Q: The target is a PilZ domain-containing protein from Bacillales: MIQYGSEQVTQLRFMTFIPRLELRDDQWVDIELRMIVDQATPVPDGLIDLTALVICTHSGVIAQIVPLDEGCDCEFQFTSDEKEQIRAYIESAEIQTQIANLSIG

The starting binder is a nanobody: QLQLVESGGGLVQPGGSLRLSCEASGSIFSIFLTAWYRQAPGKQRELVAWIDFAGITNYADSVKGRFTISRDNAKNTVYLQMNSLRPEDTAIYYCAALFEEDTKIWWHWGKGTPVTVSS

Structure prediction before any mutation:
């Protein structure tokens, strides 16, 4: 995590994820992720309930990965490594299938 | 309240085996994931292994092929079978459980069980 106005960078390791997928509109799918963080890489002070909003196309192409705190915008950003962990999960066959199935309904 | 009690630690020679147990008790919590952590003197705590509610497991690279995590749901107990033990495995081993309450996640920790691997 990168905090606005701080020079220190914390690298989180994610153990696993709990996804919640929702259709936003005819262009976008929202995926809210709860990341289960390795307790050896604790979430920085100032975050109460860290999640990620991933915005995808209906074909499963990632457009944006945004950190949320208590469901709201926060002063933190994900590092490149943290984004790659999230991207790898979203690009898994399981999640890509769930995205495709939302468009069928 | 959730309580976690570790047992099975002790002194063992290199190449030996131990089986750690983490027994959960309590009436109101759903455990999503149980993990074993370890902390050697003067070192940072590190993740050893975890098992989730679906039975998916994961291992640190340093223990793959030597340690096996498992669960007995009838006993509310998670096990860590430790084989081919090395002096580097010497640590206090902690059981940790993750549960979800009201959209928040909570980690609960046991008190730890010491493991010494000494020649």
């Amino acid at each position: 995590m990168i905090q606005y106005g701080s020079e220190q960078v914390t690298q989180l390791r994610f153990m696993t994820f709990i996804p919640r997928l929702e259709l936003r509109d005819d262009q976008w799918v929202d995926i809210e992720l709860r990341m289960i963080v390795d307790q050896a890489t604790p979430v920085p002070d100032g975050l109460i309930d860290l999640t990620a909003l991933v915005i995808c196309t209906h074909s499963g192409v990632i457009a944006q990965i945004v950190p949320l705190d208590e469901g709201c915008d926060c002063e933190f950003q994900f590092t490149s490594d943290e984004k790659e962990q999230i991207r790898a999960y979203i690009e898994s066959a399981e999640i890509q299938t769930q995205i495709a199935n939302l468009s069928i309904g | 309240q959730l309580q976690l009690v570790e047992s099975g630690g002790g002194l063992v020679q290199p190449g030996g085996s131990l089986r750690l147990s983490c027994e959960a008790s309590g009436s109101i919590f759903s455990i999503f994931l149980t993990a074993w952590y370890r902390q050697a003197p003067g070192k940072q705590r590190e993740l050893v292994a975890w098992i989730d509610f679906a039975g998916i497991t994961n291992y640190a690279d340093s223990v793959k092929g030597r340690f096996t995590i498992s669960r007995d749901n009838a006993k509310n107990t998670v096990y860590l079978q430790m084989n081919s033990l090395r002096p580097e495995d010497t640590a206090i081993y902690y059981c940790a459980a993750l549960f979800e309450e009201d959209t928040k996640i909570w980690w609960h920790w046991g008190k730890g069980t010491p493991v010494t691997v000494s020649s």

Where do they meet?

A: The nanobody covers target strands bearing the hydrophobic M15, I18 and I36, with R34 alongside, and its framework reaches the target loop at D38 and Q39. Numbering is sequential along each chain, with no antibody scheme. All structures and effects on binding here are inferred by computation, not measured.

Q: What happens with L to D at position 33 in CDR1, where the leucine rests against target M15?

A: Predicted affinity falls sharply, and no reliable binding pose emerges. The likely cost is placing a charge against a hydrophobic side chain.

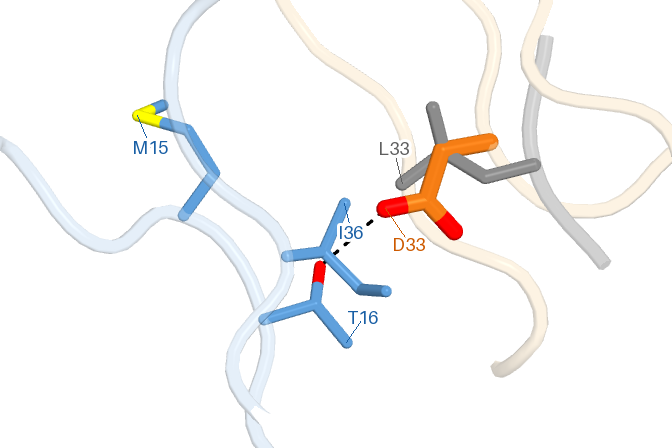
L to D at position 33 near target M15, T16 and I36, with the old side chain gray, the new one orange and target residues blue. Dashes in these pictures mark polar contacts in a single prediction; the text counts only contacts that most of the models share.

Q: And L to V at position 98 in CDR3, which contacts target I36?

A: The modelled interface improves, making this variant the running best. Valine keeps that contact, and binder I105 now meets target R34. A shorter hydrophobic side chain may let the loop settle more comfortably.

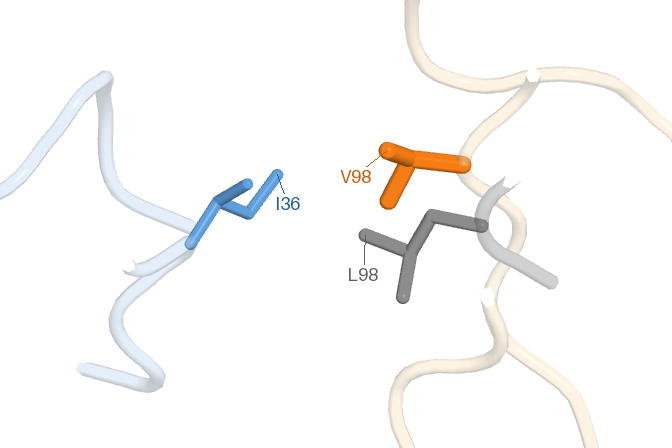
L to V at position 98, beside target I36.

Q: Binder W107 in CDR3 lies against target M15, I36 and Q39. What does W to Y do there?

A: Predicted affinity decreases. Tyrosine keeps target I36 and Q39 and hydrogen-bonds to the backbone of V37, but loses M15, while binder I105 leaves target R34. The new bond apparently cannot replace the larger ring's coverage.

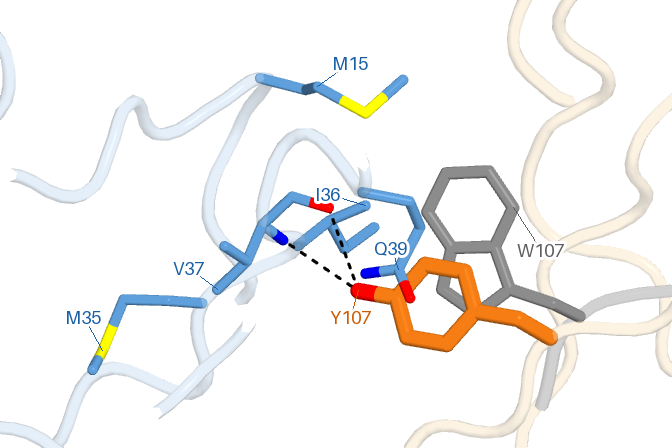
W to Y at position 107, with target M15, I36, V37 and Q39.

Q: How about E to Y at position 100? This CDR3 glutamate touches target I18 and forms a salt bridge with R34.

A: Predicted affinity rises, and Y100 joins V98 in the running best. Tyrosine lies against target I18 and R34, although binder F32 loses target T16. An aromatic ring probably suits the hydrophobic I18 well enough to outweigh the salt bridge.

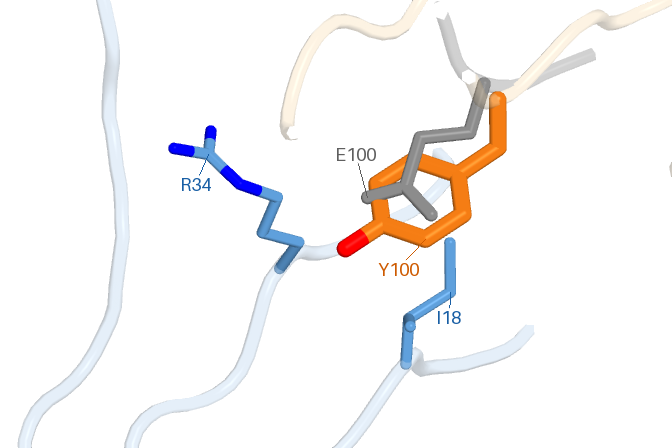
E to Y at position 100, with target I18 and R34.

Q: Suppose we combine F to T at position 32, V to G at 98 and T to N at 103. The CDR1 phenylalanine contacts target I18 and I36, the valine I36, and the CDR3 threonine has a backbone hydrogen bond to R34.

A: The calculation disfavors this variant. The backbone bond survives, but T32 only grazes target I36 and G98 makes no lasting contact. Lost hydrophobic packing is a plausible cause, though no single mutation can be blamed.

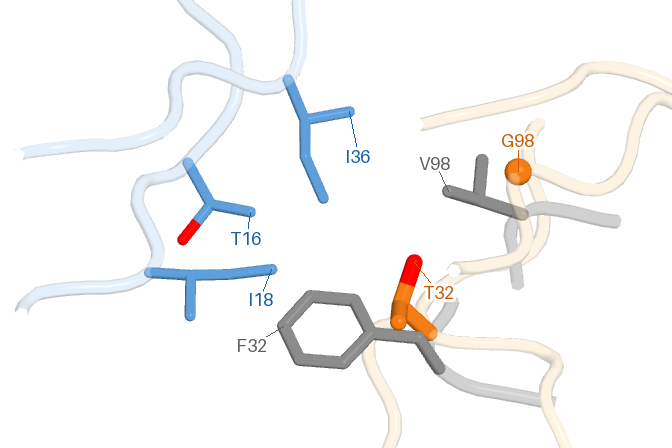
F to T at position 32 and V to G at 98, with target T16, I18 and I36.

Q: What about A to I at position 35, T to W at 103 and W to Y at 107? The CDR1 alanine just brushes target M15, the threonine bonds to R34, and the tryptophan covers M15, I36 and Q39.

A: The modelled interface deteriorates. I35 presses on target M15, and W103 keeps the backbone bond while spreading over target I18 to R20 and E32 to R34. However, Y107 makes only glancing contact, and binder F32, L33 and Y100 lose target I36, M15 and R34, respectively. Those losses may outweigh the gains, but the mutations' effects cannot be separated here.

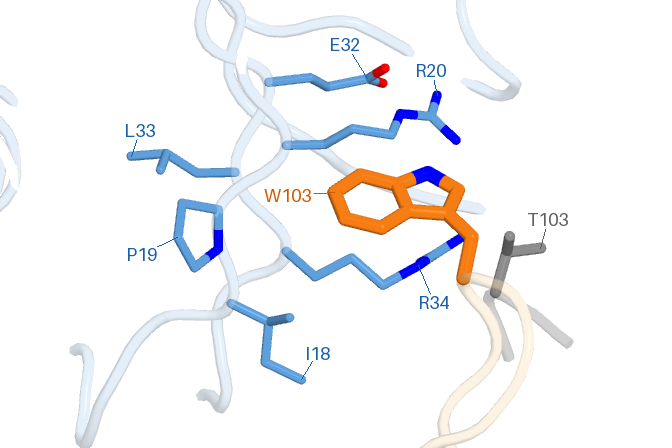
T to W at position 103, with target I18 to R20 and E32 to R34.

Q: What follows from F to P at position 32, where the ring sits on target I18 and I36?

A: Predicted affinity falls. Proline retains both contacts and binder L33 gains target I36, but Y100 loses target R34. Binder K104 meets target D49 and approaches the similarly charged R34. Proline's constrained backbone may shift how the loops sit.

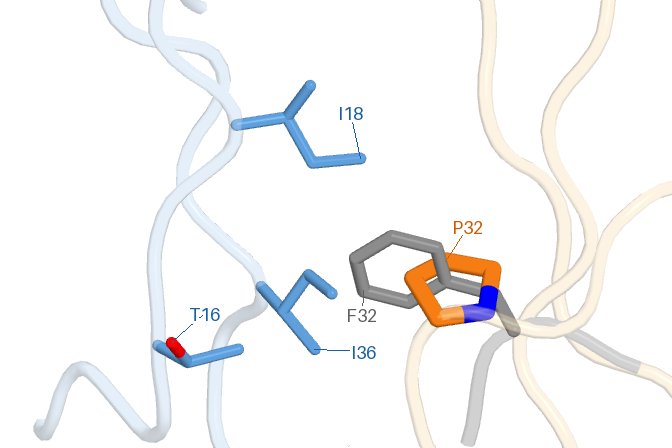
F to P at position 32, with target T16, I18 and I36.

Q: And A to Y at position 35, where alanine lightly touches target M15?

A: There is a large decrease in predicted affinity, and the binder cannot be placed with confidence. There is probably too little room for a ring.

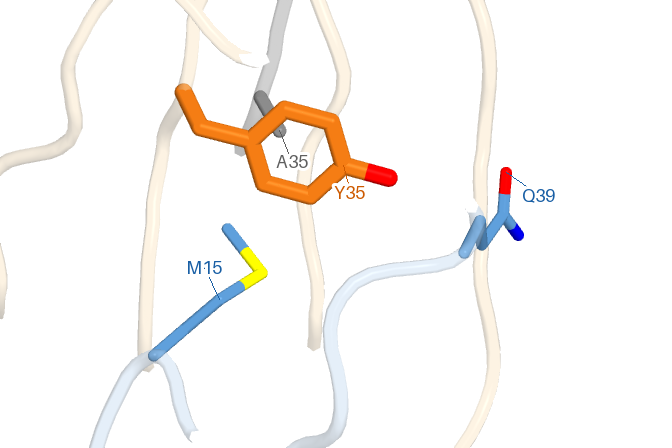
A to Y at position 35, with target M15 and Q39.

Q: In the running best, CDR3's I105 rests on target I36. Does I to V matter there?

A: Predicted affinity is about the same, so isoleucine stays. Valine contacts target R34 and I36, suggesting that the extra methyl group is dispensable.

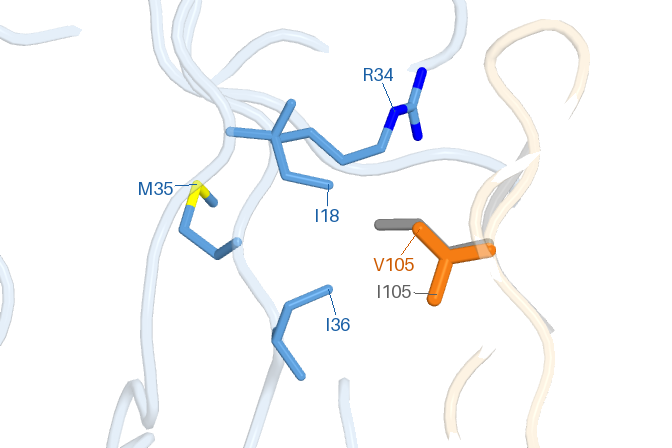
I to V at position 105, with target R34, M35 and I36.

Q: Consider W to L at position 50, V to E at 98 and I to W at 105. The CDR2 tryptophan covers target M15 and T16, and the other two touch I36.

A: This combination is strongly disfavored by the calculation, with no dependable pose from which to read contacts. A buried charge, a lost ring or crowding could each contribute.

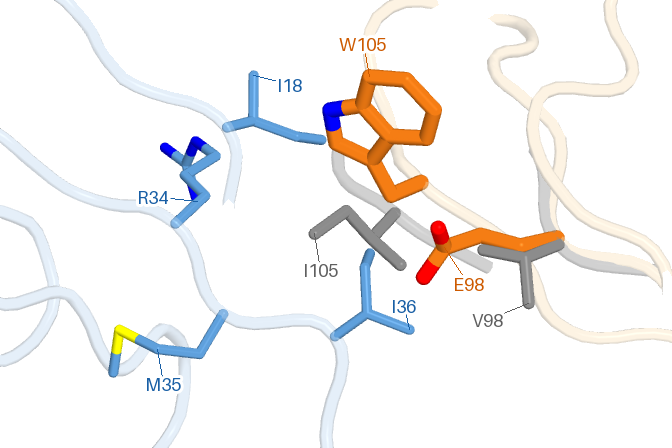
I to W at position 105 and V to E at 98, laid onto the earlier design's pose near target I18, R34 and I36.

Q: What about T to Y at position 103, which has the backbone hydrogen bond to target R34?

A: The modelled interface is about as good as before, and the running best stands. Tyrosine keeps the bond and reaches target R20, while binder Y100 loses target R34. Reaching R20 alone seems to add little.

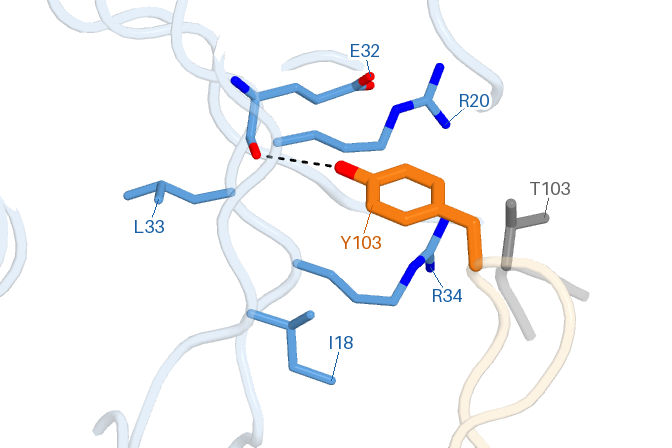
T to Y at position 103, with target R20, E32 and R34.

Q: How does W to M fare at position 50, over target M15 and T16?

A: Predicted affinity decreases. Methionine holds target M15 but loses T16, and its flexible chain probably covers this surface less well than a broad, rigid ring.

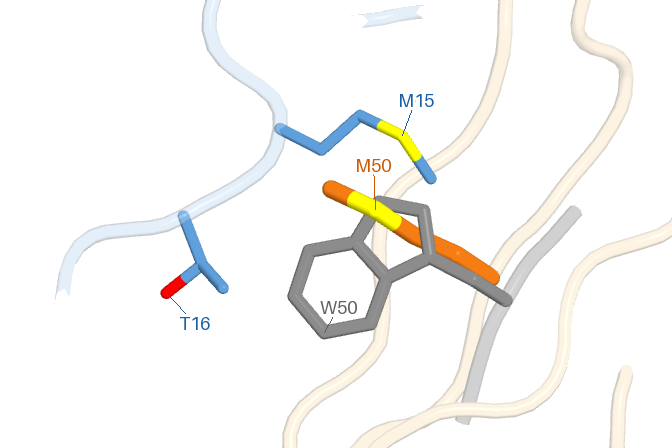
W to M at position 50, with target M15 and T16.

Q: And I to T at position 105, against target I36?

A: Predicted affinity hardly moves, and the mutation is not kept. Threonine touches target R34 and I36, while binder Y100 slips off R34. This position appears to tolerate some polarity.

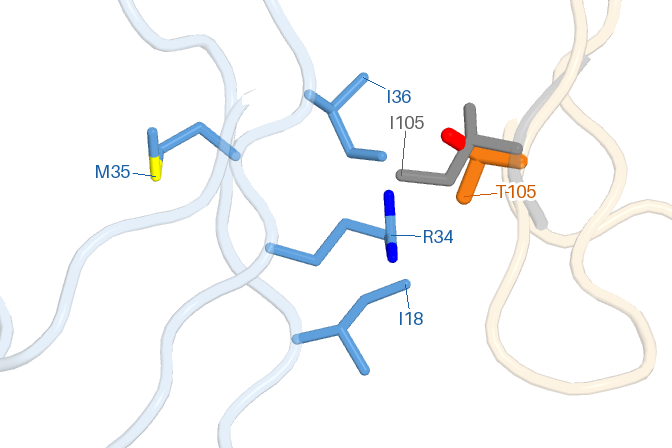
I to T at position 105, with target R34, M35 and I36.

Q: Take F to E at position 99, T to W at 103 and I to L at 105, all in CDR3. The phenylalanine has no stable contact, the threonine bonds to target R34, and the isoleucine touches I36.

A: Predicted affinity increases, and all three enter the running best. W103 keeps the backbone bond and spans target I18, P19, R20, E32, L33 and R34. L105 rests on target R34, which Y100 releases, and E99 has no lasting contact. The tryptophan's broad packing is a plausible contributor, but it is never tested alone and also appears in a disfavored combination.

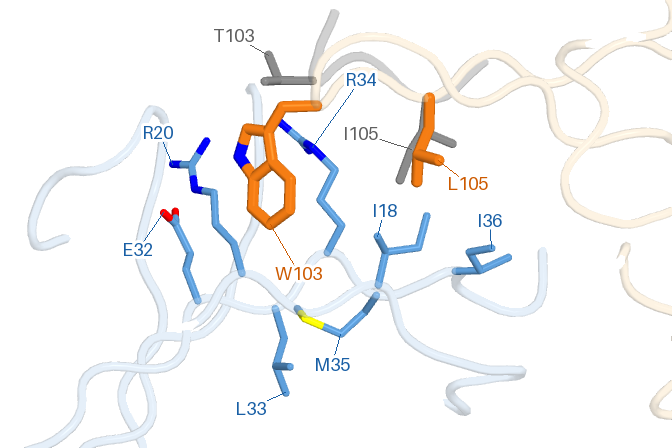
T to W at position 103 and I to L at 105, with target I18, R20, R34 and I36.

Q: What does F to V do at position 32, on target I18 and I36?

A: Predicted affinity stays roughly level, so phenylalanine remains. Valine only skims those residues, binder W50 loses target T16, and L105 gains target I36. That gain may compensate for the missing ring.

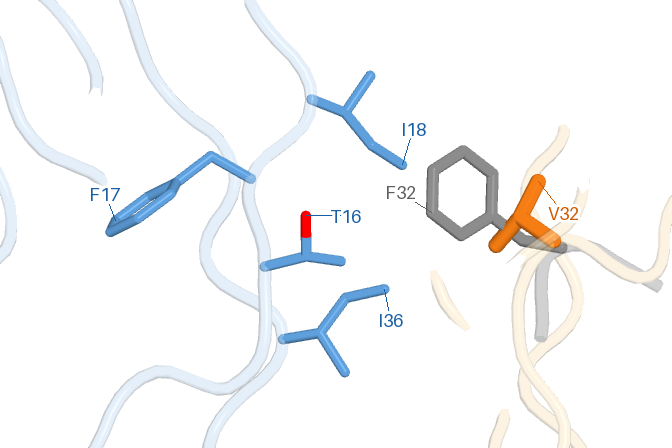
F to V at position 32, with target T16, I18 and I36.

Q: What if that same mutation comes with I to T at position 28 and K to R at 104? The CDR1 isoleucine has no persistent contact, and the CDR3 lysine grazes target R34.

A: Again there is little change in predicted affinity, and none is carried forward. T28 makes no stable contact, R104 still grazes target R34, and the shifts seen with V32 alone recur. Both added mutations seem peripheral.

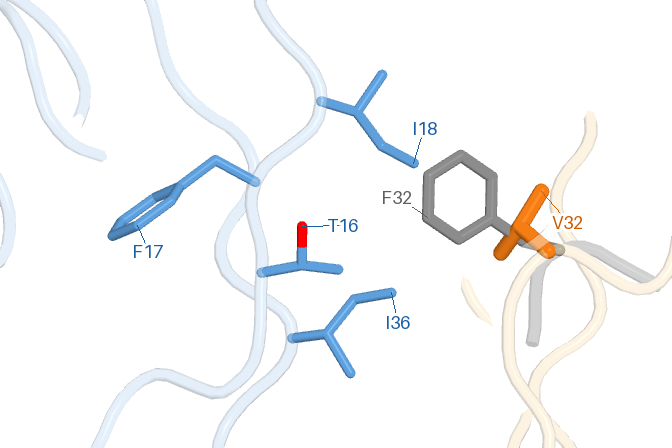
F to V at position 32 in the combined variant, with target T16, I18 and I36.

Q: Which design is best overall?

A: The one carrying V98, E99, Y100, W103 and L105, with a confidently modelled interface and predicted affinity far above the start: QLQLVESGGGLVQPGGSLRLSCEASGSIFSIFLTAWYRQAPGKQRELVAWIDFAGITNYADSVKGRFTISRDNAKNTVYLQMNSLRPEDTAIYYCAAVEYEDWKLWWHWGKGTPVTVSS

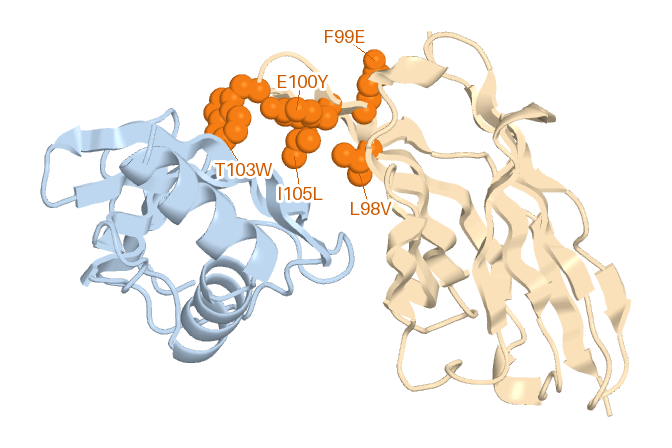
The whole final complex, with the target pale blue, the binder pale orange and side chains that differ from the start as orange spheres.

Q: So what does this target want from a binder?

A: The predictions favor hydrophobic coverage of target M15, I18 and I36. On the binder, that means leucine at 33, tryptophans at 50 and 107, a compact valine at 98 and tyrosine at 100. Position 103 keeps its backbone bond to target R34 across substitutions, and tryptophan there is favored together with E99 and L105. Framework Y37, L47 and W109, never varied, engage the target's D38 and Q39 loop, with Y37 supplying hydrogen bonds.

Binder position 105 tolerates smaller side chains, and 32 accepts valine. The predictions argue against aspartate at 33, proline at 32, bulk at 35 and smaller replacements for W50 or W107. Glycine and glutamate at 98 are also suspect, though both appear only in combinations.